# Tuning a minibinder one candidate at a time

The starting design is a helical minibinder of 67 residues, modelled against phosphoenolpyruvate--glycerone phosphotransferase from Thermoactinomyces intermedius, or possibly one domain of it.

Target sequence: MSCVGLVLVSHSEKLVEGLAEFLSQIQKDVPVAIAGGTDDGELGTSPFKIKEAIERVYSDRGVLVLFDIGSAAMSVEMAIEMLGDEKKIRVADAPLVEGAYAAAVEASVRSDLDKVAASAHKARNWRK

Starting design: MSEKRLQRILRRARRARDIYPGDPAGQERAIVEVVAEETADDPQYTPEVNAPIARVIARFLERYFRQ

Every structure and binding outcome here is a computer prediction, and none comes from an experiment.

The binder lays its third helix across the target's M74, E77, M78, E81 and M82. A binder loop carrying Q44 and Y45 sits against target F48. At the binder's N-terminus, M1 hydrogen bonds to target T45, and E3 to target H11 and S71. Each candidate is made from the current lead, initially this design, and compared with it.

## V56R

Binder V56, in the third helix, packs against target E77, M78 and E81. Is arginine here predicted to bind better or worse?

Far worse, and the model finds no convincing pose. Pairing with the glutamates looks plausible, but the site probably lacks room for a long, charged side chain.

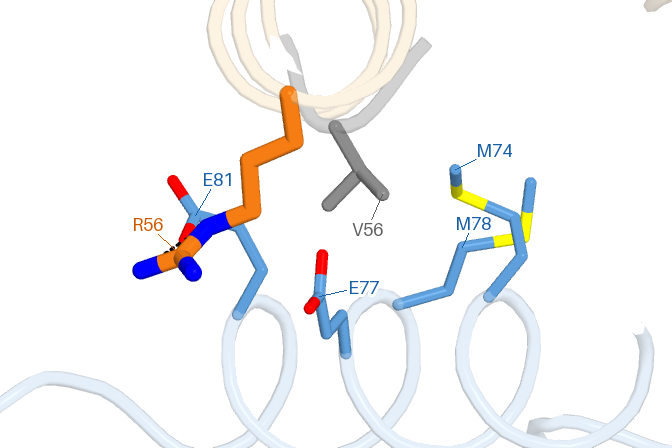
Binder V56R beside target M74, E77, M78 and E81, with the old side chain in gray, the new one in orange and target residues in blue. In every panel, a dashed line is a polar contact in that particular model; the text goes by what most predictions agree on, which may be fewer bonds.

## R17V

Binder R17, in the first helix, has no consistent contact with the target. Is valine a gain, a loss or neutral for predicted binding?

Neutral. Valine makes no lasting contact either, which likely explains the indifference. The lead keeps R17.

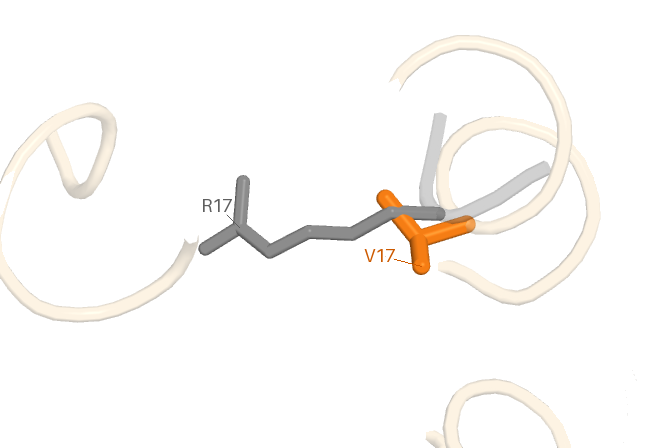
Binder R17V, with no target residue near enough to draw.

## I57L

Binder I57, in the third helix, rests on target M78. Does leucine enhance the modelled affinity, harm it or leave it alone?

It leaves it about the same. Leucine still meets M78, and binder L6 now touches target M74. Either hydrophobic shape seems to serve, and I57 stays.

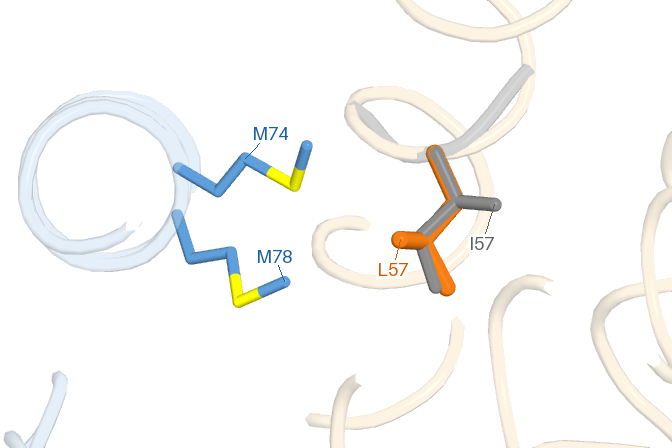
Binder I57L beside target M74 and M78.

## Q44M and V56S

Binder Q44 hydrogen bonds to target D39 and leans on F48, while V56 sits against target E77, M78 and E81. With methionine and serine in their places, should we expect better or worse binding?

Far worse, with no reliable pose. Methionine cannot replace the amide's hydrogen bond, and serine offers little hydrophobic surface. Either substitution, or both, could be responsible.

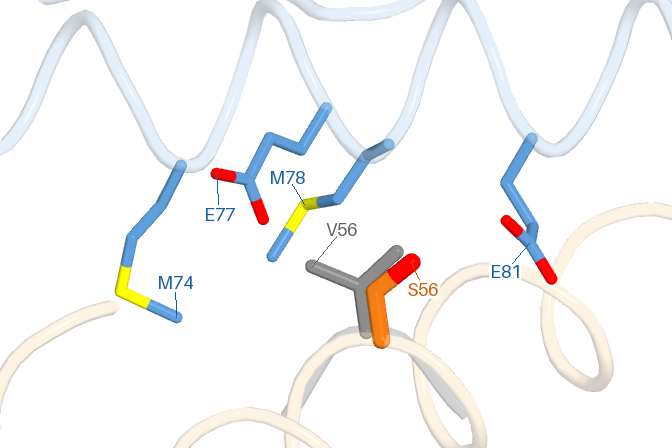
Binder V56S, with the variant laid onto the earlier design's pose, beside target M74, E77, M78 and E81.

## M1L and Q44L

Binder M1 makes a backbone hydrogen bond with the backbone of target T45, and loop residue Q44 contacts target D39 and F48. Is leucine at both positions a computed gain, a loss or neither?

A loss. L1 keeps the backbone bond and reaches target M78, and binder R55 adds packing on target E81. L44 touches D39 and F48 but loses the hydrogen bond. Leaving an aspartate against a greasy side chain may be the cost, though the substitutions are not separated.

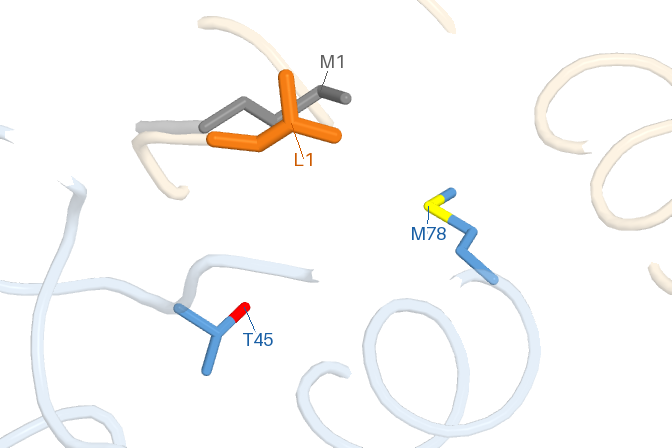
Binder M1L beside target T45 and M78.

## R59N

Binder R59, in the third helix, forms a salt bridge with target E81. What does asparagine do to predicted affinity?

It lowers it. N59 holds no contact with the target, presumably because it is short and uncharged. The lead keeps its arginine.

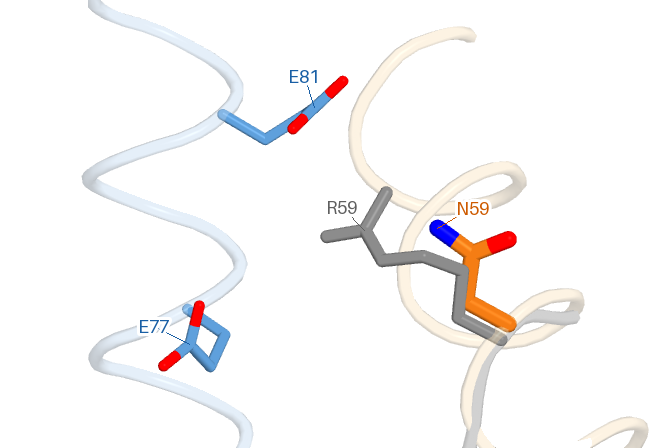
Binder R59N beside target E77 and E81.

## Y45F

Binder Y45 packs against target F48 from the loop. Does the model expect phenylalanine to bind better or worse?

Neither; about the same. F45 preserves the contact, suggesting that the hydroxyl adds little. Y45 remains.

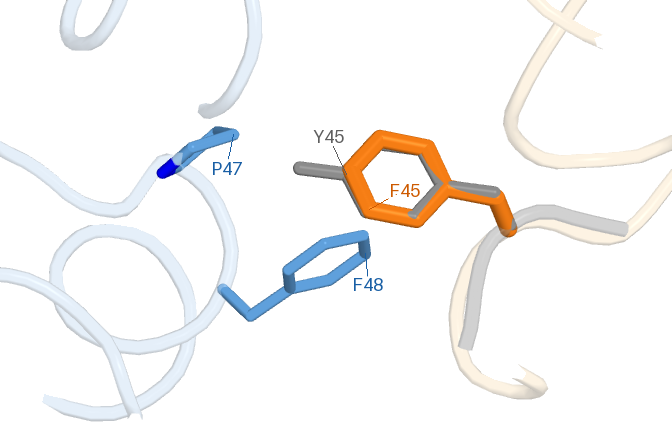
Binder Y45F beside target P47 and F48.

## F60W

Binder F60, in the third helix, lies against target M74. Does tryptophan count as a gain, a loss or neutral for predicted binding?

A gain, and this candidate becomes the current lead. W60 covers target A73, M74 and E77 and hydrogen bonds to E77, while binder R59 gains a salt bridge to that same glutamate. The broad indole ring, with its NH donor, seems well suited to a spot where hydrophobic and acidic surfaces meet.

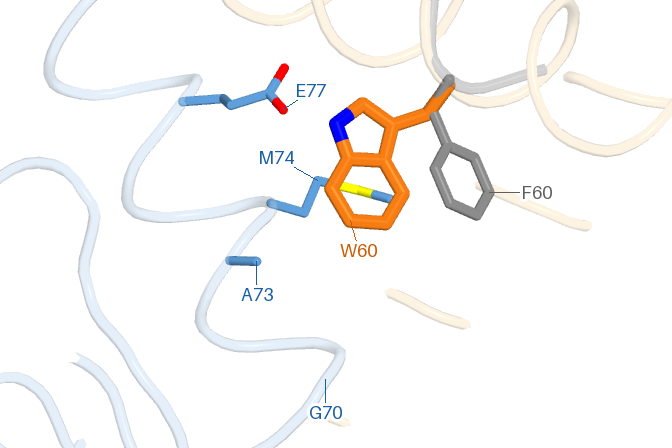
Binder F60W beside target G70, A73, M74 and E77.

## P52A

Binder P52, early in the third helix, touches target E81 and M82. Is alanine helpful, harmful or neutral for modelled affinity?

Neutral. A52 touches the same residues, and binder R55 adds packing on E81. The proline ring appears dispensable, but with no improvement the lead keeps it.

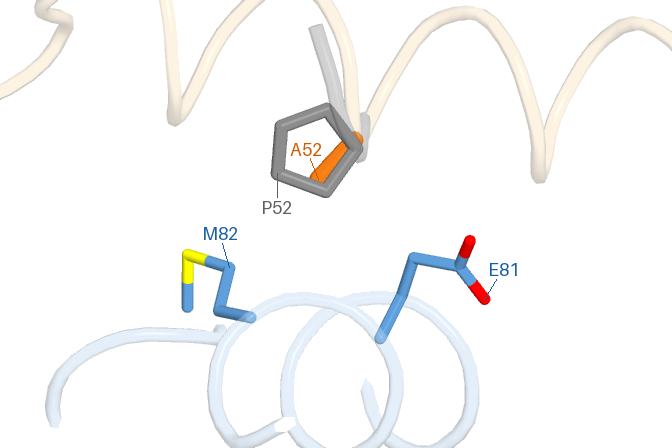
Binder P52A beside target E81 and M82.

## E37S and P52A

Binder E37, in the second helix, has no regular target partner, while P52 meets target E81 and M82. Are serine and alanine together predicted to bind better or worse?

About the same, so neither is carried forward. S37 also finds no partner. A52 now touches only E81, where binder R55 again packs, hinting that contact between position 52 and M82 matters little.

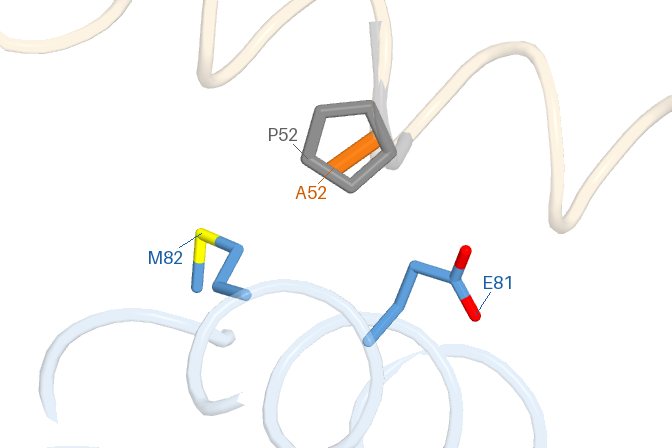
Binder P52A beside target E81 and M82.

## V56H

Binder V56 nestles against target E77, M78 and E81. Would histidine be a gain, a loss or neutral for computed binding?

A large loss, and the model cannot place the binder with confidence. As with arginine, a bigger and more polar side chain probably fits badly where valine lies close against the target.

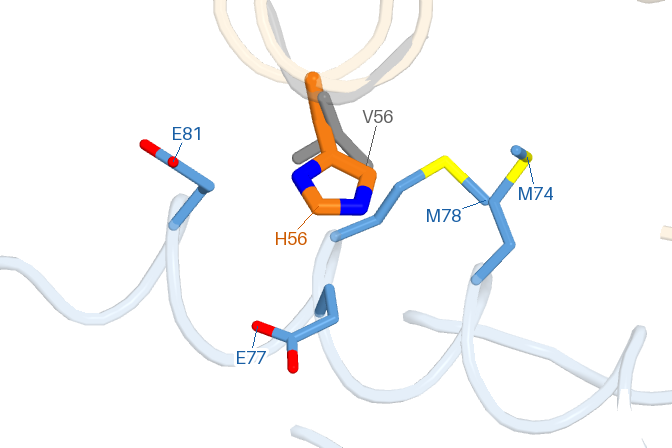
Binder V56H beside target M74, E77, M78 and E81.

## W60E

Binder W60 spreads over target A73, M74 and E77, hydrogen bonding to the last. How does glutamate affect predicted affinity?

It is detrimental. E60 keeps only the contact with M74. Losing the ring and putting a negative charge near E77 probably both hurt, so W60 stays.

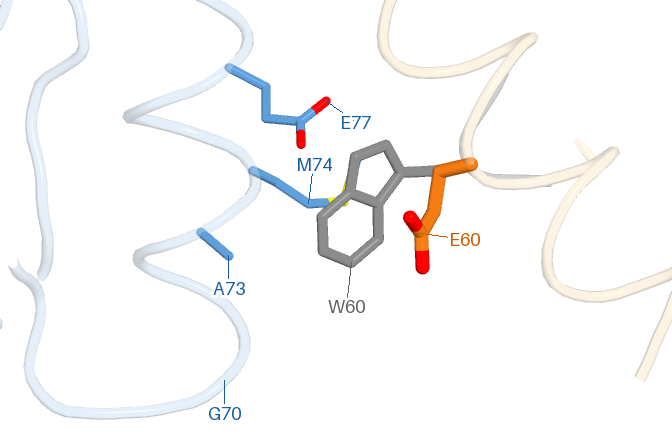
Binder W60E beside target G70, A73, M74 and E77.

## P52K

Binder P52 rests on target E81 and M82. Should lysine make the modelled binding better or worse?

Neither, and it is not adopted. K52 packs on the same residues without forming a salt bridge. This position seems to have room for side chains of quite different sizes.

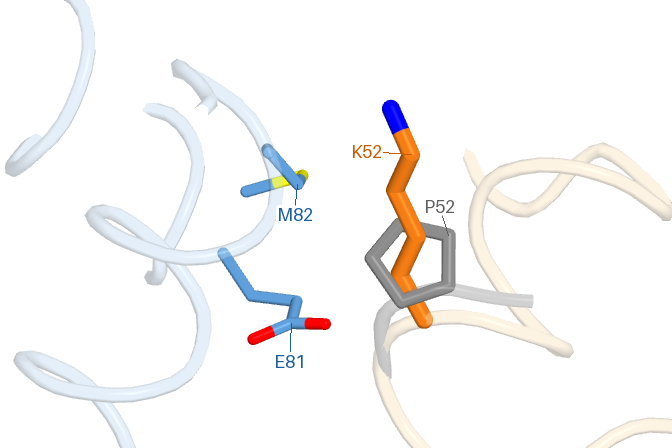
Binder P52K beside target E81 and M82.

## P52L and V56H

Binder P52 contacts target E81 and M82, and V56, a helical turn away, contacts E77, M78 and E81. Do leucine and histidine add up to a predicted gain, a loss or no change?

A large loss, with no trustworthy pose. V56H does the same on its own, so it is the likely cause. Leucine fails to rescue it, which says little about P52L alone.

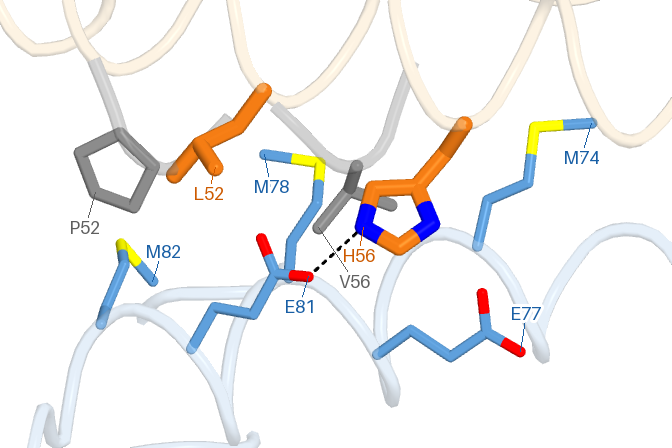
Binder V56H and P52L beside target M74, E77, M78, E81 and M82.

## R11E and V49A

Binder R11, in the first helix, makes no persistent target contact, while V49, in the third, packs on target F48 and M82. Do glutamate and alanine enhance the expected affinity, reduce it or leave it unchanged?

They enhance it, and both join F60W in the current lead. E11 has no target partner, and A49 keeps F48 but lets go of M82. These contacts don't explain the improvement, and neither substitution can be credited alone.

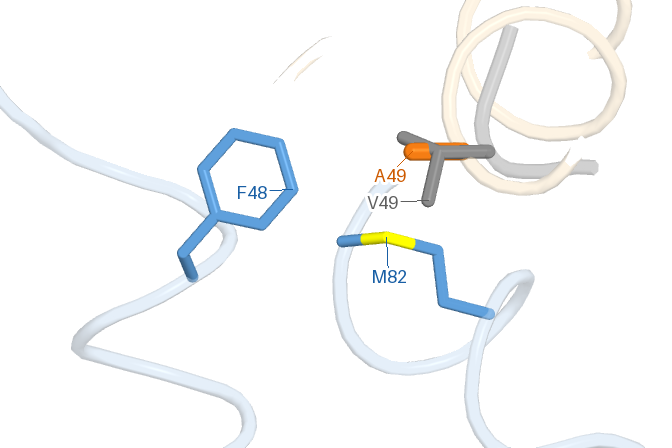
Binder V49A beside target F48 and M82.

## R59E and R63N

In the current lead, binder R59 forms salt bridges with target E77 and E81, and R63, a turn further along, pairs with E77. With glutamate and asparagine instead, is binding predicted to be better or worse?

Far worse. Neither new residue holds a target contact, and added packing by binder I53 on target M82 and binder R55 on target E81 does not compensate. Lost salt bridges and a new negative charge facing an acidic patch are the likely reasons, though each substitution's share is unknown.

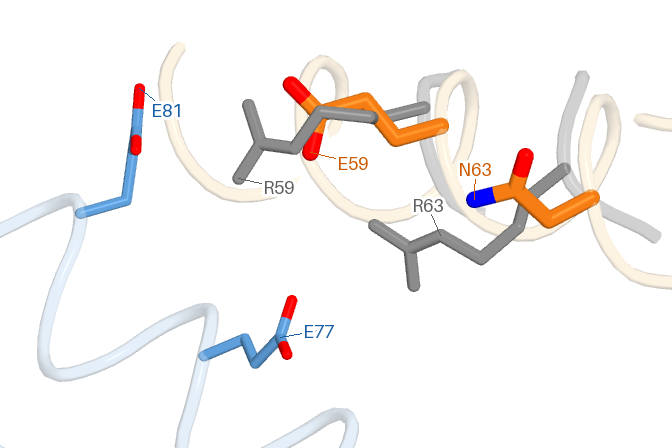
Binder R59E and R63N beside target E77 and E81.

## The overall best design

The best design carries R11E, V49A and F60W. It is predicted to bind far better than the start, with a confidently modelled interface.

Final sequence: MSEKRLQRILERARRARDIYPGDPAGQERAIVEVVAEETADDPQYTPEANAPIARVIARWLERYFRQ

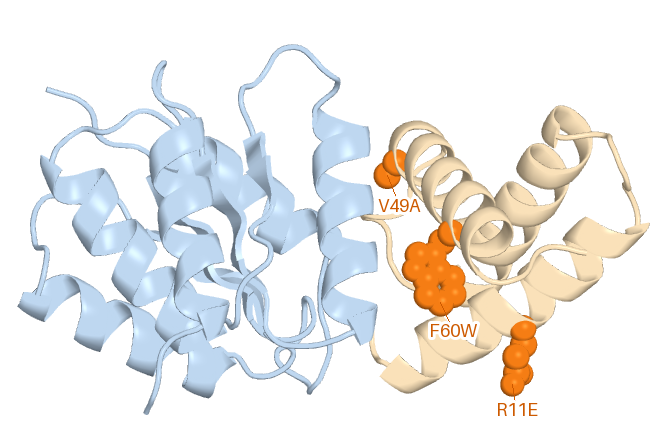
The whole final complex, with the target in pale blue, the binder in pale orange and side chains that differ from the start as orange spheres.

## What this target wants from a binder

The predictions favor hydrophobic cover for target M74 and M78, supplied by binder L10, I53, V56, I57 and W60. Position 56 looks the most demanding and is best left as valine, since every candidate that changes it loses its pose. At 60, tryptophan is favored over phenylalanine and glutamate. The final model retains only its M74 contact, however, so its hydrogen bond to E77 may not be essential.

Beside this patch, target E77 and E81 call for long, positive side chains, provided by binder R55, R59 and R63. Around target F48, the predictions accept tyrosine or phenylalanine at binder position 45 and alanine at 49, the latter tried only with R11E. Binder Q44 is worth keeping for its hydrogen bond to target D39, though it is never changed alone. The N-terminal hydrogen bonds from binder M1 and E3 persist in the final design.

There is more freedom at binder position 52, which takes proline, alanine or lysine, and at 57, which takes isoleucine or leucine. The predictions argue against bulky polar residues at 56, against removing the positive charge at 59, and against acidic side chains facing the target's glutamates.